Shaping a nanobody against a DUF3168 protein

The target is a DUF3168 domain-containing protein from Alistipes indistinctus. The site spans a helix and a neighbouring strand, offering hydrophobic side chains, acidic groups and exposed backbone.

Target sequence: MLRETLTATIEKAAITEGYAFHTGFAYRINNGIAKFPAAWLLPVRIIAVEGRRDGYLTYQMTLYLMHLDKKPRPESRERQWAELEIAALRILDNIYAGRQIFDIAKIGCTPAENSLTNYGETALKIECEVRMRFCPADSPLED

Starting nanobody: EVQLVESGGGVVQPGGSLRLSCVASRITYIPLFMAWYRQTPGNQRDWLATISYLGRTYYADSVKGRFTVSRDNAKNTVYLQMNSLRPEDTALYYCRDQSGDYWGQGTLVTVSS

In silico complex, binder last:
Amino acid sequence: MLRETLTATIEKAAITEGYAFHTGFAYRINNGIAKFPAAWLLPVRIIAVEGRRDGYLTYQMTLYLMHLDKKPRPESRERQWAELEIAALRILDNIYAGRQIFDIAKIGCTPAENSLTNYGETALKIECEVRMRFCPADSPLED
Amino acid sequence: EVQLVESGGGVVQPGGSLRLSCVASRITYIPLFMAWYRQTPGNQRDWLATISYLGRTYYADSVKGRFTVSRDNAKNTVYLQMNSLRPEDTALYYCRDQSGDYWGQGTLVTVSS
């Protein structure tokens, strides 16, 4: 199940970097976060199917990383975004190393324009295309 | 509009070494993954190596132990050190920026006996 493999790879990558992992549609984010720092994966979508002998599925991935600064200092969004960017780089490296991941491309890491929750989080949106090696069950060379 | 320029290709004897460079210009973002590919006539481009901005490296089995990818983030440059070259390494070598999905024009490597 390529979808499940991809989702599990993203979950492991986020947890390895200290993020509580969540998934679901964006309208669920405000009430669905268990703790910060949090990672929220929107449902991944197939955007391309490629190849004749070596099949590839390309998924569109959207992952939000969220911090809530609890220190009694004036809040600095630039500092929080910089921390989130480092975490994003590490998470993407961890995803790239995952089983059946062939390629990660068209990577954007941008500050989230709108609040995702009522908690006052600082958030970074990761968008990319993840190409997965697909081995169809009806492959003429395999079972 | 990112521009990737490969260089360092040439003619080399089997067992020889060659170092390729790829310079990125007009880049306005962090290029998270940079990769090297090669292509022979009539075939698709073959992936060889990838390096992340944080320095993690990945290699195709066909070049593992012989090729080394590295990068200088300050110069927006990626290198491919190729050792123990074989006639089957003869190809057009491409640099790729995966973040923007840009390709260079390629540099030719010929390994002749």
């Amino acid at each position: 199940m390529l979808r499940e493999t991809l989702t599990a790879t993203i979950e492991k990558a986020a947890i390895t970097e200290g993020y509580a992992f969540h998934t679901g549609f964006a309208y669920r984010i405000n009430n669905g976060i268990a703790k910060f720092p949090a990672a929220w994966l929107l449902p991944v979508r197939i955007i391309a199917v490629e190849g004749r002998r070596d099949g590839y599925l390309t998924y569109q991935m959207t992952l939000y990383l969220m911090h809530l600064d609890k220190k009694p200092r004036p809040e600095s969004r630039e500092r929080q975004w910089a921390e989130l960017e480092i975490a994003a780089l590490r998470i993407l490296d961890n995803i790239y190393a995952g089983r059946q991941i062939f390629d990660i491309a068209k990577i954007g890491c941008t500050p989230a324009e709108n609040s995702l929750t009522n908690y006052g989080e600082t958030a970074l949106k990761i968008e990319c295309e993840v190409r997965m090696r697909f081995c169809p069950a009806d492959s003429p060379l395999e079972d | 509009e990112v521009q990737l320029v490969e260089s360092g290709g040439g003619v080399v004897q089997p067992g020889g070494s060659l170092r390729l460079s790829c310079v990125a210009s007009r880049i306005t973002y962090i290029p998270l993954f940079m990769a090297w590919y090669r292509q022979t006539p009539g075939n698709q481009r073959d992936w060889l190596a990838t390096i992340s901005y944080l320095g993690r490296t990945y290699y195709a089995d066909s070049v593992k132990g012989r090729f080394t990818v590295s990068r200088d983030n300050a110069k927006n440059t990626v290198y491919l050190q190729m050792n123990s070259l074989r006639p089957e390494d003869t190809a057009l070598y491409y640099c790729r920026d995966q973040s923007g999905d840009y390709w260079g024009q390629g540099t030719l490597v010929t390994v002749s006996s």

Every structure and binding outcome here is computed, not measured. Residues are numbered sequentially, without an antibody scheme. All changes are in the binder, and each design is built on and compared with the parent sequence, the best so far.

What do Y58R and S99R do together? In CDR2, Tyr58 lies against target Tyr96 and Ala97 and hydrogen-bonds to the Asp93 backbone. In CDR3, Ser99 pairs backbones with target Ile107.

Result: The pair is predicted to be harmful. No reliable binding pose emerges, and long, charged side chains may fit poorly at either spot.

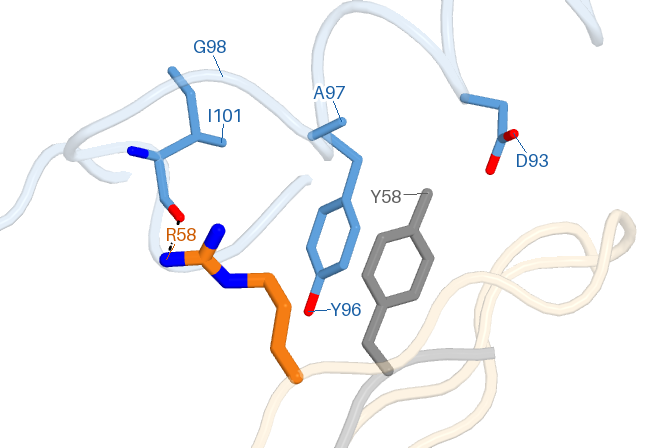
Y58R near target Asp93, Tyr96 and Ala97, with the old side chain gray, the new one orange and the target blue. Each close-up shows one of several predicted models, with close polar atoms joined by dashes; the text goes by what most predictions agree on, which may be fewer bonds.

How do F33Q and T50M fare? Phe33 in CDR1 nestles among target Leu92, Tyr96 and Ile107, while Thr50 in CDR2 touches and hydrogen-bonds to that tyrosine.

Result: This design is far inferior by the score, and its placement is uncertain. Losing a ring from a hydrophobic patch could be responsible, as could losing the threonine hydroxyl.

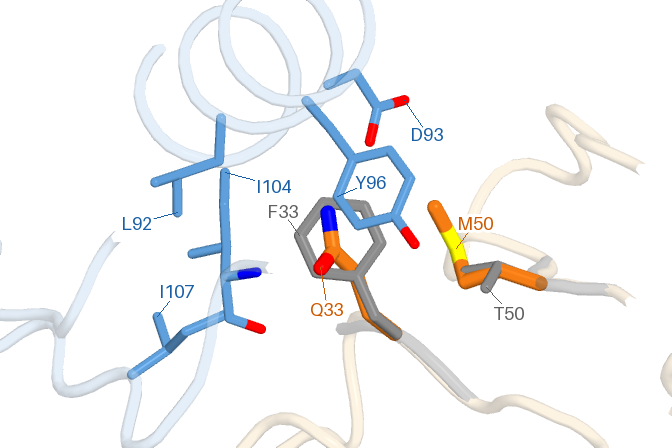
F33Q and T50M, overlaid on the parent pose, beside target Leu92, Tyr96 and Ile107.

What about R96K? Arg96 in CDR3 forms a salt bridge with target Asp103 and sits near the like-charged target Arg131.

Result: The change is expected to reduce affinity, and no dependable pose is found. Lysine keeps the charge, so arginine's reach or broad hydrogen-bonding tip probably matters.

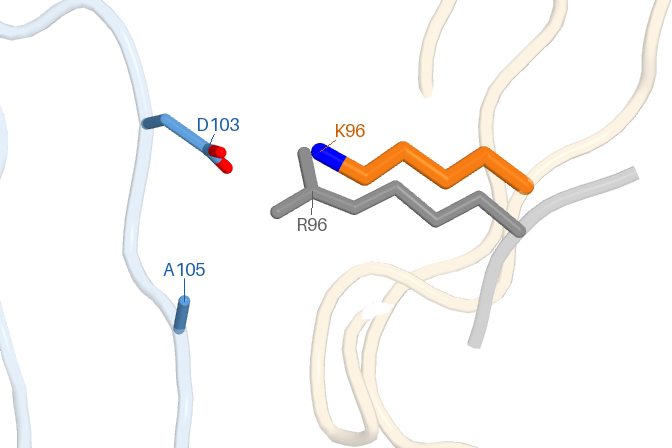
R96K beside target Asp103 and Ala105.

What follows from F33K and L54F? Phe33 covers the hydrophobic patch, and Leu54 in CDR2 rests on target Leu89 and Arg90.

Result: The prediction is that they are very harmful, leaving the pose unresolved. Burying a lysine charge is a plausible cost, though its effect is not isolated.

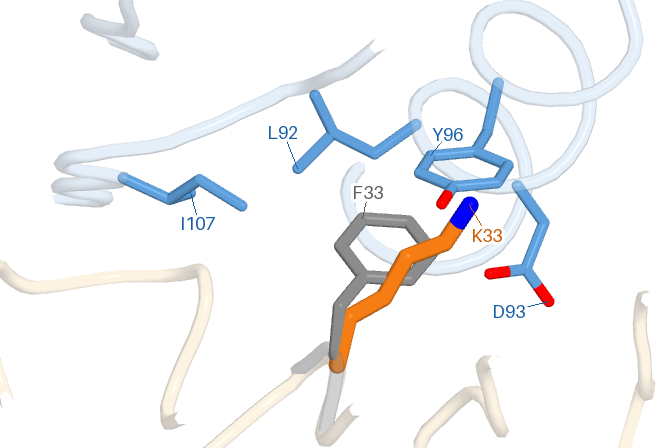
F33K, overlaid on the parent pose, among target Leu92, Tyr96 and Ile107.

And F33W with S99I? These enlarge the ring facing target Leu92 and Tyr96, and the residue whose backbone pairs with target Ile107.

Result: A large reduction in affinity is expected. With no trustworthy pose, crowding at either position is only a guess.

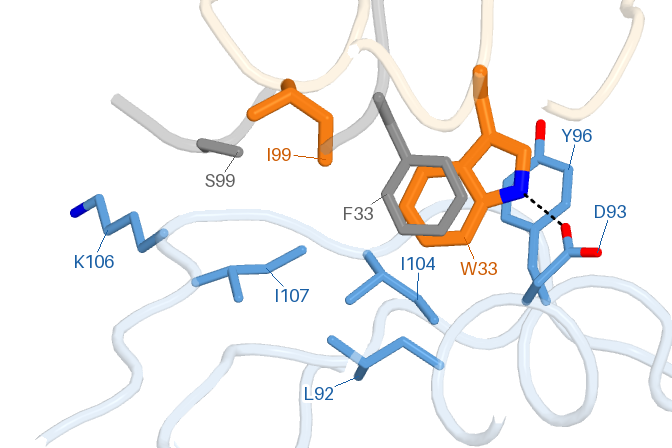
F33W and S99I near target Tyr96, Lys106 and Ile107.

How does CDR2 respond to Y53F, L54Q and Y58W? Tyr53 grazes target Leu89, Leu54 meets target Leu89 and Arg90, and Tyr58 covers target Tyr96 and Ala97.

Result: The design is inferior by the score and cannot be placed reliably. Glutamine may weaken nonpolar contact, or tryptophan may be too bulky. The starting nanobody remains the parent sequence.

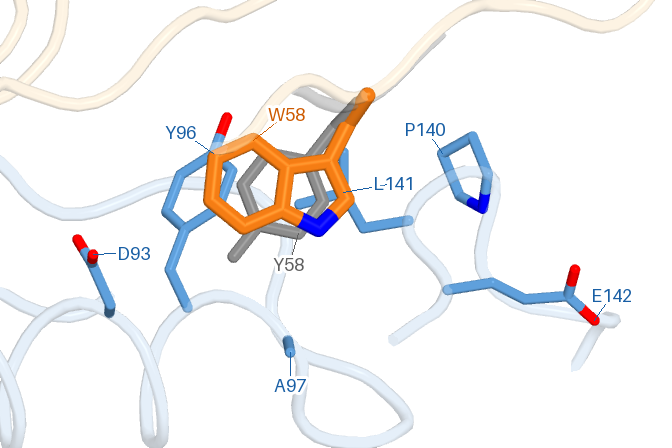
Y58W near target Asp93, Tyr96 and Ala97.

What happens with Y58F and Q98N? Tyr58 hydrogen-bonds to the backbone of target Asp93, and Gln98 in CDR3 to those of target Ile104 and Lys106.

Result: The pair is predicted to be helpful and enters the parent sequence. Phe58 keeps the contacts with target Tyr96 and Ala97, suggesting the hydroxyl is dispensable, while the shorter Asn98 touches and hydrogen-bonds to target Asp103. Binder Tyr53 settles against target Leu89, and binder Asp101 trades contact with target Lys106 for a salt bridge to target Arg131. Either change could supply the gain.

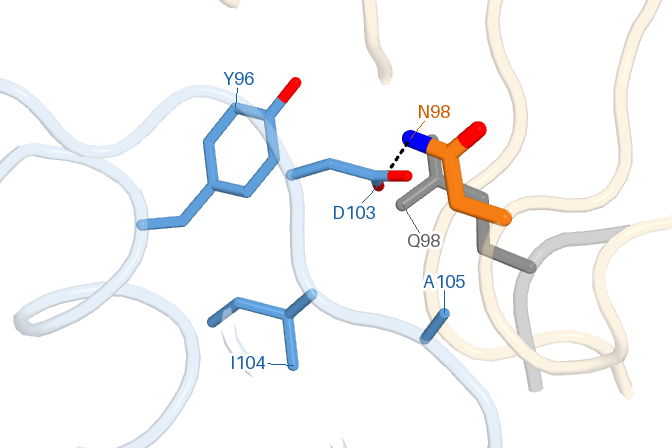
Q98N beside target Asp103 and Ile104.

What comes of F58V and S99F? Phe58 lies on target Tyr96 and Ala97, and Ser99 now pairs backbones with target Lys106.

Result: By the score, this design is far inferior, with no convincing pose. Valine may cover too little of the helix, or phenylalanine may crowd the strand.

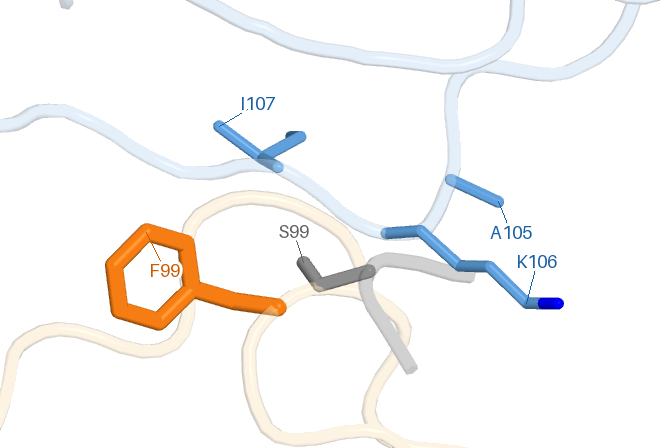
S99F beside target Ala105, Lys106 and Ile107.

What does S99R do alone, at the serine paired with target Lys106?

Result: It is expected to reduce affinity. Arg99 loses the backbone bond and only brushes target Ala105, while binder Phe33 loses contact with target Leu92. A long side chain seems to disturb the strand pairing.

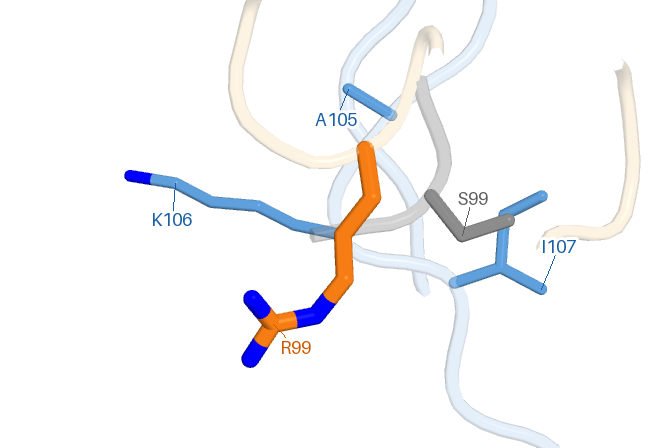
S99R beside target Ala105, Lys106 and Ile107.

How does L32I turn out? Leu32 in CDR1 bridges target Leu89 on the helix and Ile107 on the strand.

Result: The design is superior by the score and becomes the parent sequence. Ile32 touches the same partners, while binder Asn98 stops packing against target Asp103 and the salt bridge to target Arg131 disappears. These contacts do not explain the gain.

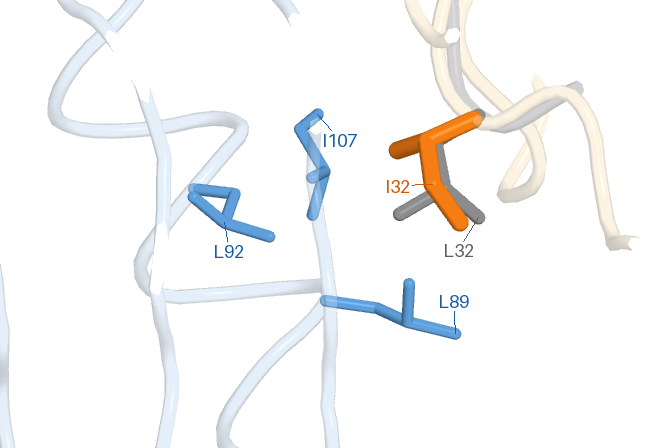
L32I among target Leu89, Leu92 and Ile107.

What is the effect of F33Y, which adds a hydroxyl to the ring lying among target Leu92, Tyr96, Ile104 and Ile107?

Result: It is predicted to be harmless, about level with the parent sequence, and is not kept. Tyr33 hydrogen-bonds to target Asp93 and the helix backbone, but packs only against target Tyr96 and Ile107. Binder Asn98 also loses its bond to target Asp103, so gains and losses may cancel.

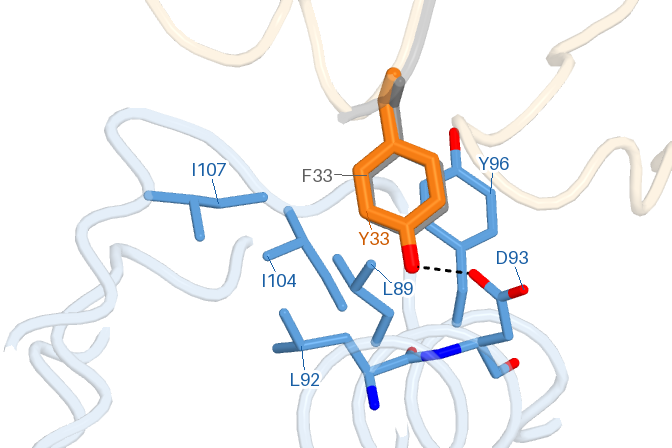
F33Y among target Leu92, Asp93, Tyr96 and Ile107.

What if I32W, F58I and R96K come together? Ile32 touches target Leu89 and Ile107, Phe58 covers target Tyr96 and Ala97, and Arg96 pairs with target Asp103.

Result: The combination is predicted to be very harmful, and its pose is uncertain. R96K is unfavourable even alone, and added bulk at 32 or the missing ring at 58 may compound it.

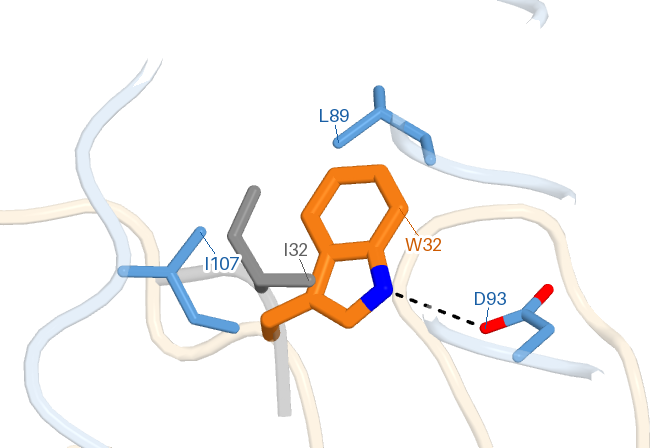
I32W near target Leu89, Asp93 and Ile107.

Where do R56S, F58N and N98G lead? Arg56 in CDR2 leans on target Asp93 and hydrogen-bonds to target Asn94, Phe58 meets target Tyr96 and Ala97, and Asn98 bonds to target Asp103.

Result: Affinity is expected to fall sharply. No clear pose emerges, perhaps because the smaller side chains give up contact with both helix and strand.

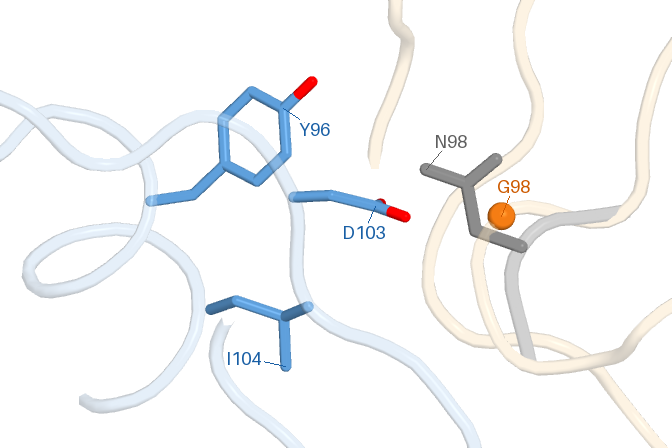
N98G, overlaid on the parent pose, near target Asp103 and Ile104.

How about L54F, R56Q and S99D? Leu54 touches target Leu89 and Arg90, Arg56 engages target Asp93 and Asn94, and Ser99 pairs with target Lys106.

Result: This design is inferior by the score. Phe54 keeps the same partners, Asp99 touches and pairs backbones with target Ile107, and some contacts form elsewhere. Gln56, however, merely skims target Asp93 and Ala97, so a looser hold on the helix may outweigh those additions.

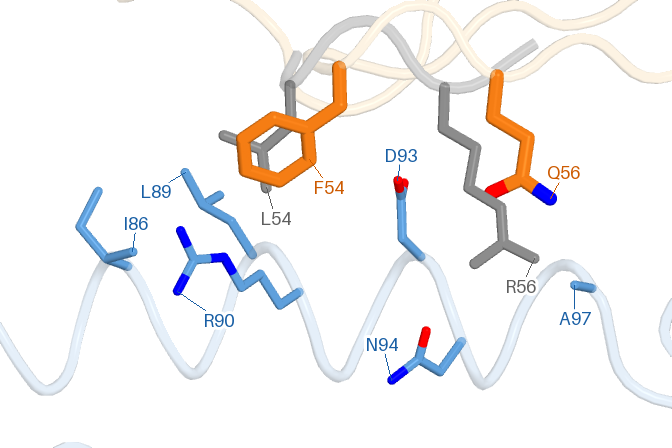
L54F and R56Q along target Leu89, Arg90, Asp93 and Asn94.

What do F58R and N98M bring? Phe58 rests on target Tyr96 and Ala97, and Asn98 hydrogen-bonds to target Asp103.

Result: They are expected to reduce affinity greatly. Arg58 bonds to the backbone of target Tyr96 and Ile101 but leaves Ala97. Met98 pairs backbones with target Lys106, yet only packs against target Asp103. Binder Arg56 gains a salt bridge to target Asp93, but the new bonds apparently cannot make up for the lost ring, the lost amide or both.

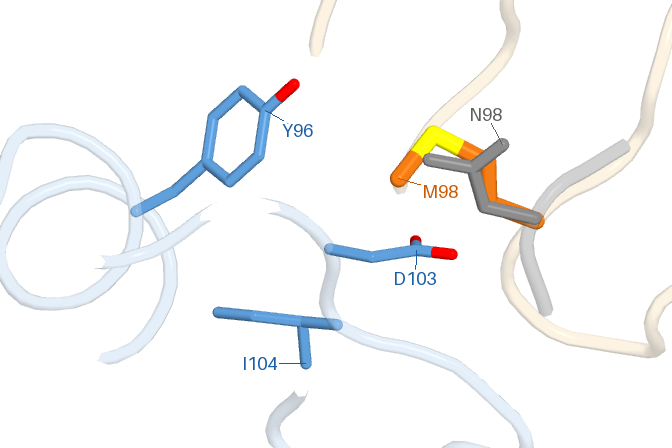
N98M near target Tyr96, Asp103 and Ile104.

How do P31I, S99T and D101N compare? Ser99 pairs backbones with target Lys106, while Pro31 in CDR1 and Asp101 in CDR3 have no consistent target contact.

Result: The trio is expected to enhance affinity and is kept. Thr99 pairs backbones with target Lys106 and Ile107 and rests against the latter. Asn101 meets target Lys106, binder Ile32 reaches target Leu92, and Ile31 still lacks a steady partner. Threonine's preference for strand geometry may help, though no change is tested alone.

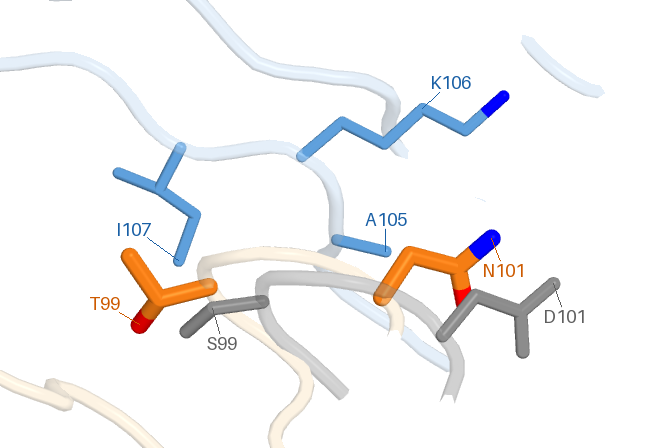
S99T and D101N beside target Ala105, Lys106 and Ile107.

This last design is the best overall, far superior to the start by the score, with a confidently predicted interface. It carries P31I, L32I, Y58F, Q98N, S99T and D101N.

Final sequence: EVQLVESGGGVVQPGGSLRLSCVASRITYIIIFMAWYRQTPGNQRDWLATISYLGRTFYADSVKGRFTVSRDNAKNTVYLQMNSLRPEDTALYYCRDNTGNYWGQGTLVTVSS

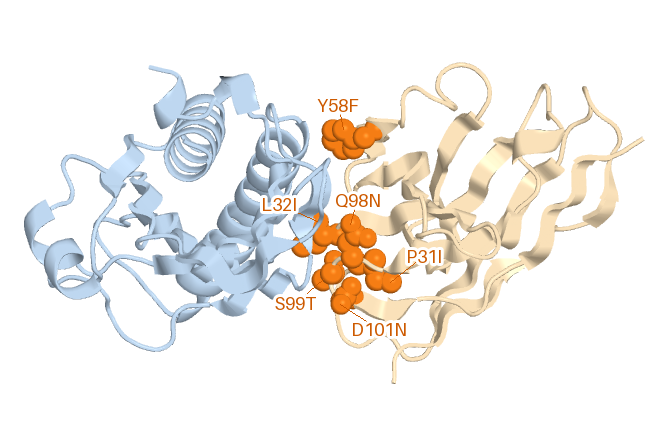
The final complex, with the target pale blue, the binder pale orange and side chains that differ from the start as orange spheres.

The predictions favor a binder with a hydrophobic centre between the target's helix and strand: isoleucine at 32 and phenylalanine or tyrosine at 33. Along the helix they favor Phe58 against target Tyr96 and Ala97, supported by packing from binder Tyr53 and Leu54 and hydrogen bonds from binder Thr50, Ser52 and Arg56. Along the strand they favor Arg96 and Asn98 facing target Asp103, a compact threonine at 99 pairing with the target backbone, and Asn101 against target Lys106.

They disfavor lysine at binder position 96 and arginine at 99, each tested alone. Evidence from combined changes also argues against glutamine, lysine or tryptophan at 33, tryptophan at 32, shortening Arg56, removing the amide at 98, and exchanging the ring at 58 for a nonaromatic or larger side chain.